Reshaping a minibinder for an SMI1/KNR4 family protein

The surface covered by this binder mixes loops and helices, with acidic side chains scattered among histidines and phenylalanines. It belongs to an SMI1/KNR4 family protein from Burkholderiales, possibly a single domain of it. Structures and outcomes here are computed, not measured, so every verdict on binding is a prediction.

Target sequence: MTLDEYFDAIDDPVLAELGLLPREDATTLTEDLAGQPIVDTLQGFALDDPDTSDHHLLLGKAPLQGSVLFLSHDGTSRVVFDSLQSFLQAAREAGEQGDELRDLHPEGSPVAGDQRGLSALVNDLLDDGALTDVVVALIPSLDLLDLALLERLARDDDFFLGEAVAVEIARRPTKALVPMAKLCAAHPHPQVAAAGKRAAARGAALPEAAL

Starting binder, 63 residues: MTEEELLEELLDDVRAGFRRGREFGATEEDLRLIVNRARSFYSYALKDREELFEEAWERFRRE

In silico complex, binder last:
Amino acid sequence: MTLDEYFDAIDDPVLAELGLLPREDATTLTEDLAGQPIVDTLQGFALDDPDTSDHHLLLGKAPLQGSVLFLSHDGTSRVVFDSLQSFLQAAREAGEQGDELRDLHPEGSPVAGDQRGLSALVNDLLDDGALTDVVVALIPSLDLLDLALLERLARDDDFFLGEAVAVEIARRPTKALVPMAKLCAAHPHPQVAAAGKRAAARGAALPEAAL
Amino acid sequence: MTEEELLEELLDDVRAGFRRGREFGATEEDLRLIVNRARSFYSYALKDREELFEEAWERFRRE
Repeated sequence: MTLDEYFDAIDDPVLAELGLLPREDATTLTEDLAGQPIVDTLQGFALDDPDTSDHHLLLGKAPLQGSVLFLSHDGTSRVVFDSLQSFLQAAREAGEQGDELRDLHPEGSPVAGDQRGLSALVNDLLDDGALTDVVVALIPSLDLLDLALLERLARDDDFFLGEAVAVEIARRPTKALVPMAKLCAAHPHPQVAAAGKRAAARGAALPEAAL
Repeated sequence: MTEEELLEELLDDVRAGFRRGREFGATEEDLRLIVNRARSFYSYALKDREELFEEAWERFRRE
């Protein structure tokens, strides 16, 4: 779905009530968000304005180009849809059911199609050191196979990174991730340690025969 | 959103983060990271108001 096709499709009063913006308003909001680290780093284009600082962003940054990220002021920003089409489908469903759009967010983020590119981006952001909040938003899109990257994240001085890793391991546990979960459980920051203990328990509970 | 609405949102986020961090026994250094996350998120809209983040720190570290 092109952006032009998207704007033609949202000429609908129900979608406008959800806060989905016509093109000119979306363009203006995007310009107003300039300087926000997630918006700048991931080349975000704002799709909605529900009268909070939270927005759905169409991403322009490789390897996440075309994905939709939910920007959340509470620190839980993440990719929620892998396309404009899936975002629009969720918006239509929310309108039909009388729900808010965020009620249609999947429990987890779609795993990015280019994991090597995503690992490179995350490592570059960690090397920069000032973009930890952007990194936190990208962790849910990892496939969790790059164990060196996970260890780097879990050992970072910023506890939000280790907590985010542990939360994702707990959401998608595997036997292979149990050692990483235990590393988080031994973390000196108690929020990381608590999330790591939950992740380790989830991994330990996995049936071995179901492998 | 107005600047006042953004500030109210910011203060609510910092207050909630401090409450949760203290439940886990967070140090002052850990609580400082919560303010730094808010600074990272809001500075695009509050860039001429850097004093607000230090004021939030001072206000909530005593609560």

The binder meets the target mainly through its first two helices. Each trial changes several binder residues and is compared with the best design so far, initially the starting one.

What do Gly21Gln, Phe24Arg and Asp30Glu do? Result: the variant underperforms in silico by a wide margin. Gln21 and Arg24, in the first helix, add hydrogen bonds to the target's Gln191, and Glu30 reaches its Phe159. However, binder Arg20 loses its salt bridge to the target's Glu163, and a charge replaces the ring against the target's Pro190.

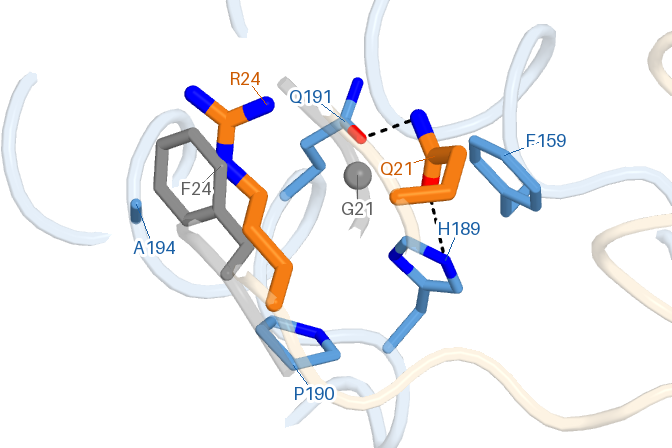
Phe24Arg and Gly21Gln near the target's Pro190 and Gln191, with old side chains gray, new ones orange and target residues blue. In every panel, a dashed line is a polar contact in that particular model; the discussion ignores those that don't recur across predictions.

How do Met1Glu, Glu9Asp and Phe24Leu fare? Result: they underperform in silico. Glu1 bonds to the target's Ser53 but gives up its Asp51 and Thr52, perhaps repelled by the aspartate. The shorter Asp9 loses the bond to Ser53's backbone, while Leu24 keeps the same partners with a smaller side chain.

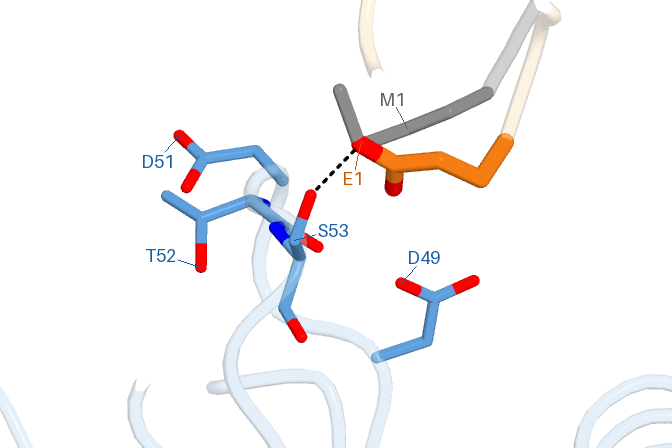
Met1Glu beside the target's Asp51, Thr52 and Ser53.

What about Leu6Lys, Leu33Lys and Val35Ile? Result: this design outperforms the start in silico and becomes the best design so far. Lys33, in the second helix, still rests on the target's Phe159 and adds a hydrogen bond to its Asp157 backbone. Lysine's long carbon stem and charged tip plausibly suit that mixed patch, though no change is tested alone. Position 6 still only grazes the target, and position 35 has no lasting contact.

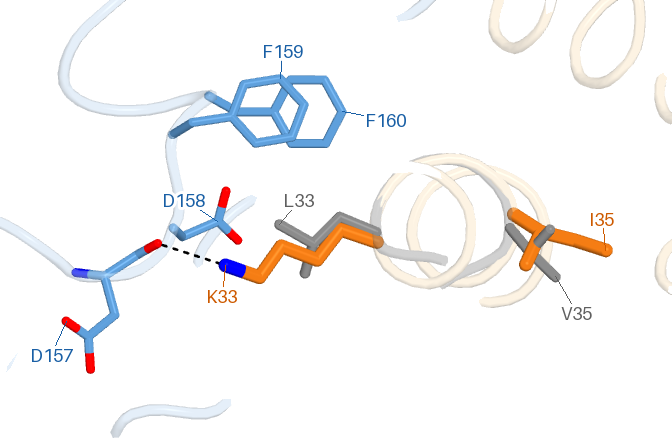
Leu33Lys and Val35Ile, with the target's Asp157, Asp158, Phe159 and Phe160.

What follows from Met1His, Ile34Phe and Tyr44Trp? Result: the design underperforms badly in silico. His1 bonds to the target's Thr52 backbone, Phe34 adds contact with its Phe160, and Trp44 extends to its Asp32. Meanwhile binder Phe24 loses the target's Pro190 and Ala194, so the extra bulk may disturb the fit elsewhere.

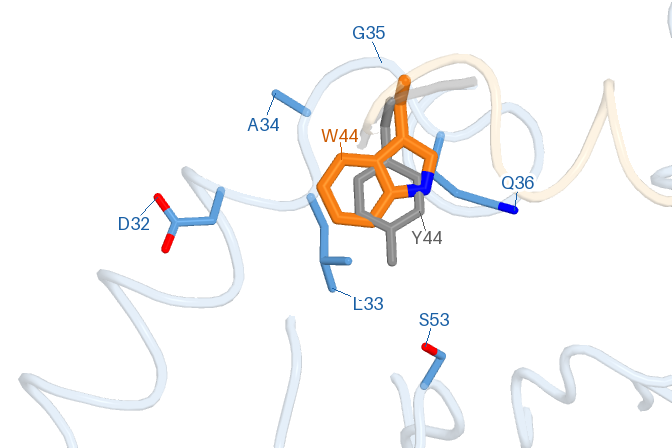
Tyr44Trp beside the target's Asp32, Leu33, Gly35 and Gln36.

How does the binder take Lys6Arg, Phe24Tyr and Arg37Pro? Result: it heavily underperforms in silico. No reliable binding arrangement emerges. Arg37 had lain against the target's Gly75 and Phe160, and a proline there probably disrupts the second helix.

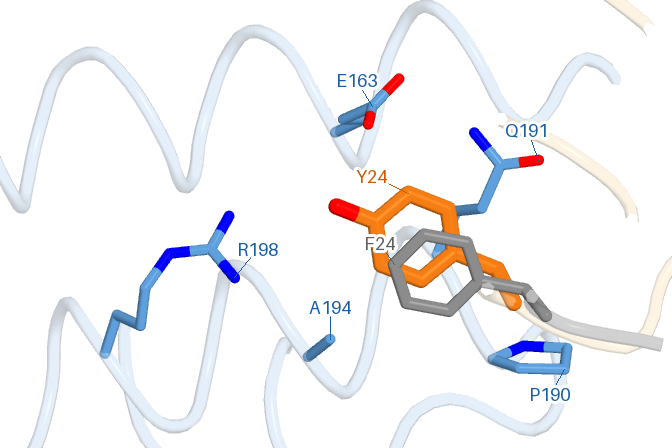
Phe24Tyr overlaid on the earlier pose, near the target's Pro190, Gln191 and Ala194.

What happens with Asp13Phe, Asp30Tyr and Phe41Met? Result: in silico, the variant underperforms severely. The binder shifts on the target. Both new rings find extra partners, but Tyr30 lacks the aspartate's hydrogen bond to the target's His189. Met41 leaves the target's Leu71, Ser72 and His73 for its Pro37 and Asp133.

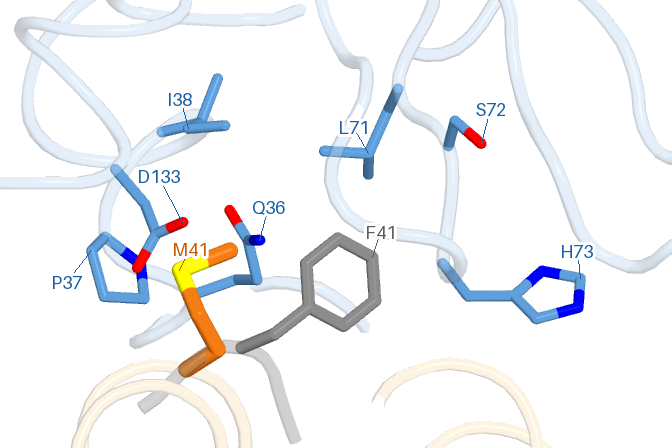
Phe41Met among the target's Pro37, Leu71, His73 and Asp133.

Where do Lys6Ile, Lys33Glu and Phe41Val lead? Result: the design underperforms by a long way in silico. Its placement becomes uncertain. Glutamate cannot donate Lys33's hydrogen bond and would sit near the target's acidic Asp157, while valine probably fills too little of Phe41's space.

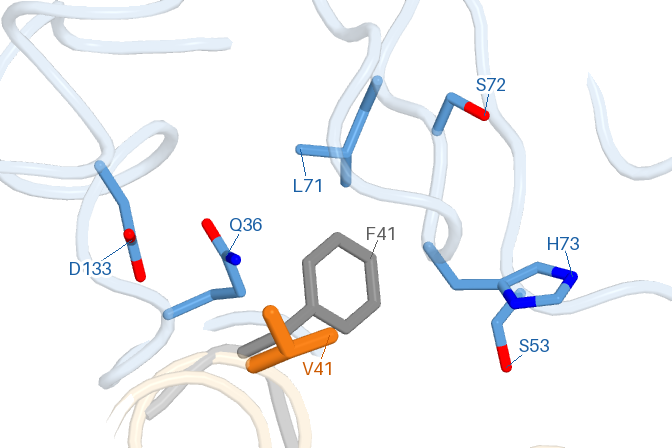
Phe41Val overlaid on the earlier pose, near the target's Leu71, Ser72 and His73.

What do Thr2Ser, Leu10Phe and Phe60Leu bring? Result: the variant outperforms the best design so far in silico, and all three changes join those carried forward. None of these positions, in the opening loop and the first and third helices, holds a steady contact with the target. The contacts do not explain the gain, which might come from the binder's own packing.

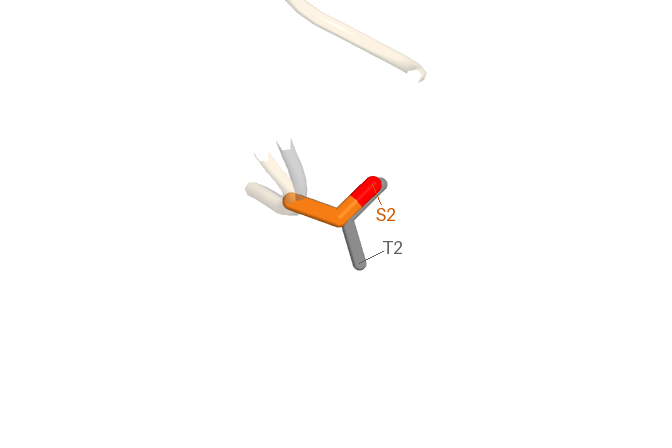
Thr2Ser, with no target residue close enough to be drawn.

How about Asp30Asn, Phe41Tyr and Tyr44Ser? Result: this combination greatly underperforms in silico. Asn30 keeps the hydrogen bond to the target's His189, and Tyr41 keeps the old ring's partners. Ser44 bonds to the target's Asp32 backbone but abandons its Leu33, Gly35 and Gln36, and that lost packing is a likely cost.

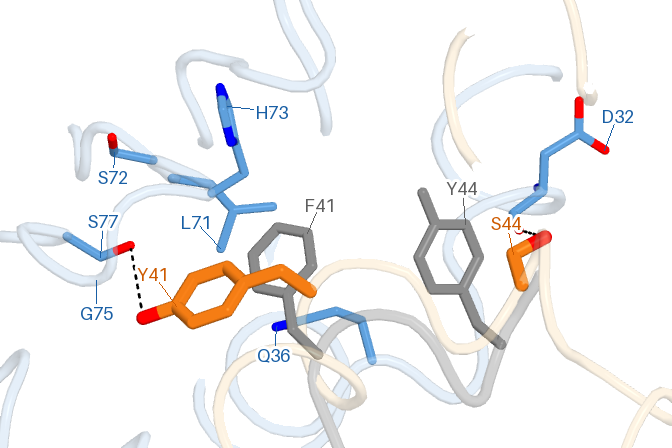
Phe41Tyr and Tyr44Ser with the target's Asp32, Gln36, Leu71 and His73.

What comes of Asp30Pro, Tyr42Leu and Tyr44Lys? Result: they underperform sharply in silico. The model cannot place the binder with confidence. Pro30 and Leu42 lack the groups that bonded to the target's His189 and His73, respectively, and Lys44 removes a broad ring from the second helix.

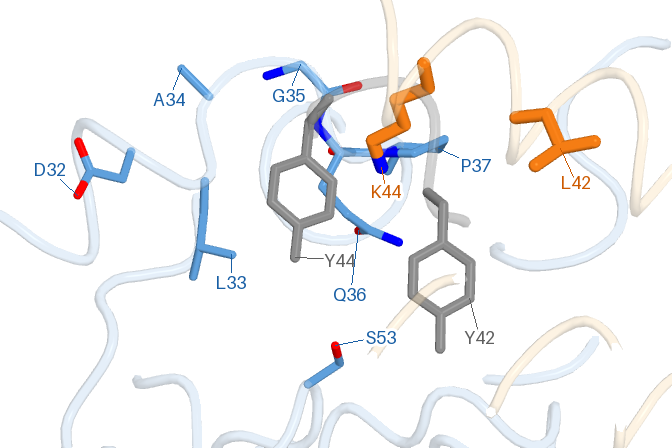
Tyr44Lys and Tyr42Leu overlaid on the earlier pose, near the target's Leu33, Gln36 and Ser53.

How do Glu9Gln, Phe24Arg and Phe41Leu compare? Result: in silico, they underperform by a large margin. No dependable complex is predicted. Gln9 removes the charge beside the target's Ser53 and His73, and losing both phenylalanines probably weakens packing on two separate patches.

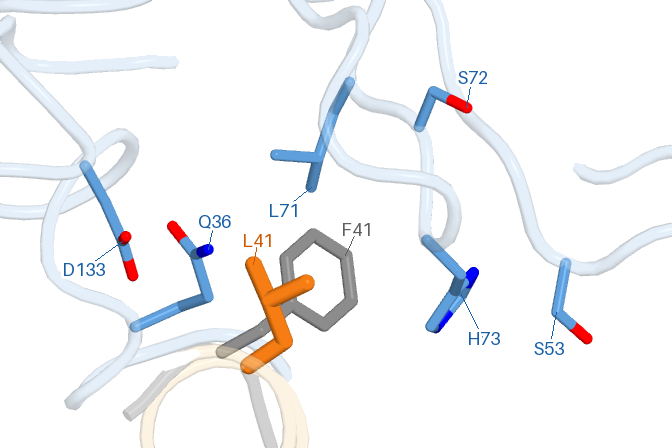
Phe41Leu near the target's Leu71, Ser72 and His73.

What is the effect of Lys6Leu, Tyr42His and Tyr44Arg? Result: the variant underperforms steeply in silico. Its position on the target is unresolved. Leu6 merely restores the starting residue at the rim, so suspicion falls on replacing the tyrosines that met the target's His73 and its stretch from Leu33 to Gln36.

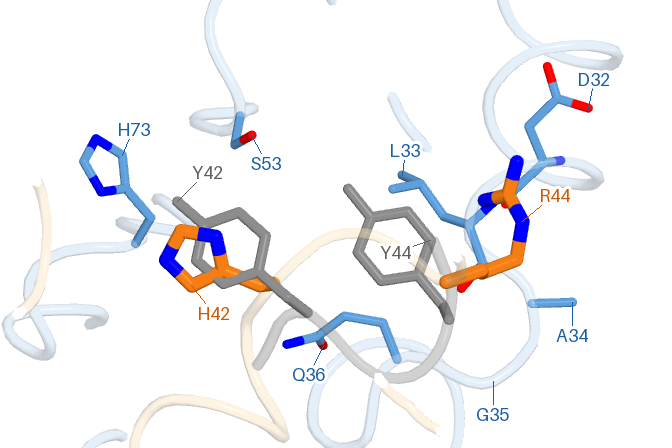
Tyr44Arg and Tyr42His overlaid on the earlier pose, near the target's Leu33, Gln36 and His73.

What do Met1His, Phe41Gln and Tyr42Thr produce? Result: a design that underperforms badly in silico. There is no trustworthy pose to inspect. Met1 had touched the target's Asp51 and Thr52, and both lost rings had leaned on its His73, which smaller polar side chains may cover poorly.

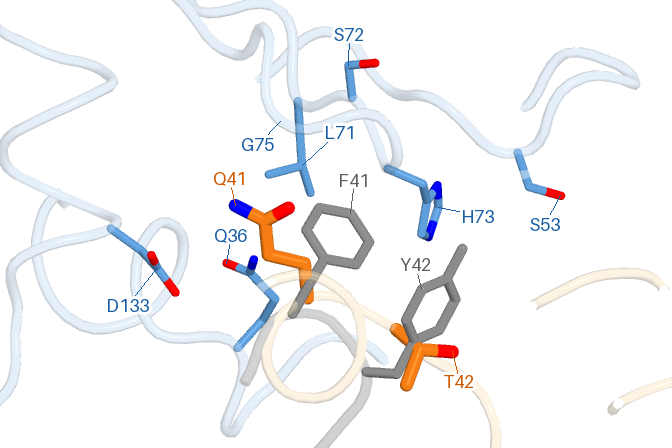
Phe41Gln and Tyr42Thr near the target's Leu71, Ser72 and His73.

And Arg20Tyr, Phe41Met and Tyr42His? Result: the trio underperforms in silico. Tyr20 trades the salt bridge with the target's Glu163 for contact with its Gln191. His42 bonds to the backbone of the target's His73. Met41 keeps touching that histidine but loses the target's Leu71 and Ser72, again suggesting that a flexible chain substitutes poorly for this ring.

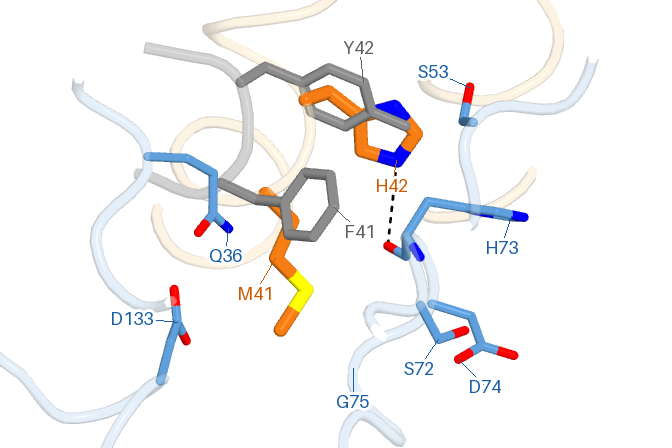
Phe41Met and Tyr42His near the target's Ser72, His73, Gly75 and Asp133.

How do Arg20Glu, Gly21Ala and Tyr42Phe turn out? Result: they perform about level in silico, and the best design so far stays. Glu20 replaces the salt bridge with a like charge near the target's Glu163, but also removes a positive charge near its Arg198, so the effects may cancel. Ala21 still only brushes the target's Gln191. Phe42 loses the hydrogen bond to the target's His73 but stays against it and reaches its Ser53.

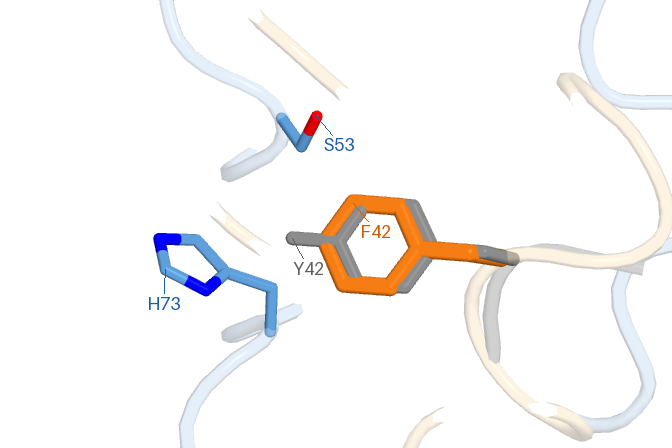
Tyr42Phe beside the target's Ser53 and His73.

What happens under Lys6Arg, Glu9Ser and Ile34Phe? Result: this variant underperforms in silico. Arg6 stays peripheral, and Phe34 meets the same two target phenylalanines as isoleucine did. Ser9 appears too short to keep the bonds to the target's Ser53, and binder Arg37 loses its salt bridge to the target's Asp133.

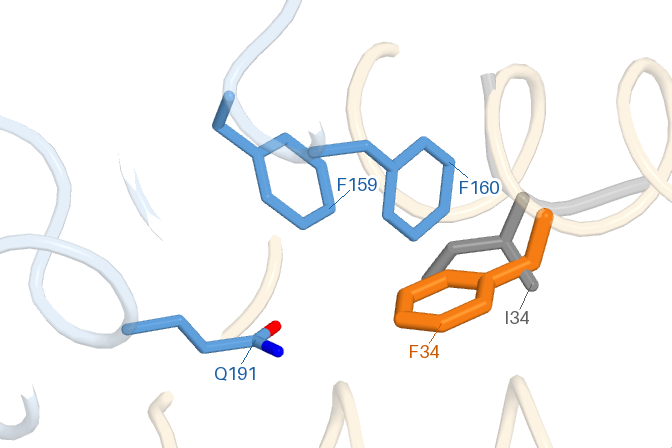
Ile34Phe beside the target's Phe159 and Phe160.

What do Asp13Glu, Phe24Asp and Asp30Glu give? Result: a variant that strongly underperforms in silico. The prediction settles on no convincing placement. Longer acids may misalign the bonds to the target's His73 and His189, while Asp24 offers a charge where a ring covered the target's Pro190 and Ala194.

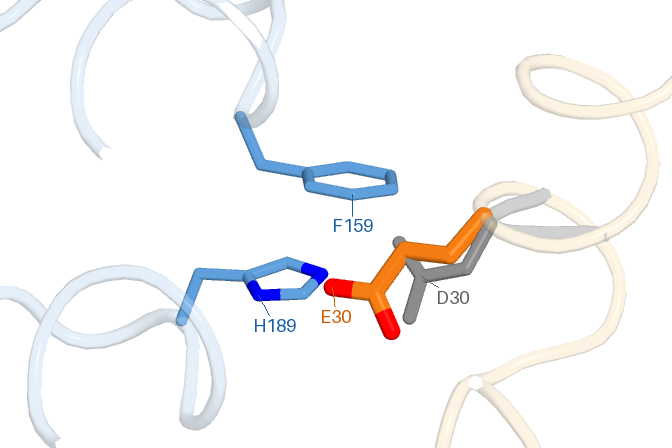
Asp30Glu overlaid on the earlier pose, near the target's Phe159 and His189.

The best design overall carries Thr2Ser, Leu6Lys, Leu10Phe, Leu33Lys, Val35Ile and Phe60Leu. It outperforms the start in silico, with a confidently predicted interface.

Final sequence: MSEEEKLEEFLDDVRAGFRRGREFGATEEDLRKIINRARSFYSYALKDREELFEEAWERLRRE

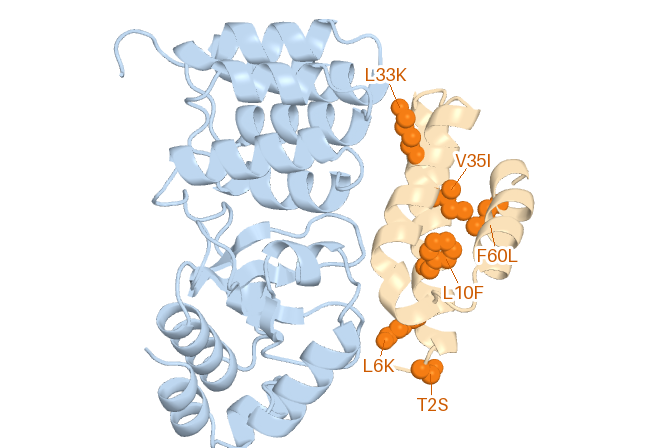
The final complex, with the target pale blue, the binder pale orange and side chains that differ from the start as orange spheres.

What does this target want? With the caution that changes always come in groups, the predictions favor three particular binder rings: Phe24 on the target's Pro190, Gln191 and Ala194; Phe41 on its Leu71, Ser72 and His73; and Tyr44 on its Leu33, Gly35 and Gln36. Every variant replacing one underperforms, even with another aromatic.

They also favor acids of the right length: Glu9 for the target's Ser53, Asp13 for its His73 and Asp30 for its His189. Lys33 and Ile34 suit the patch around the target's Phe159, and Arg37 pairs with its Asp133. Position 42 seems to accept tyrosine or phenylalanine, and the salt bridge from binder Arg20 looks dispensable. The predictions argue against prolines in the second helix, an acid at position 33, and trading the three rings' packing for extra hydrogen bonds.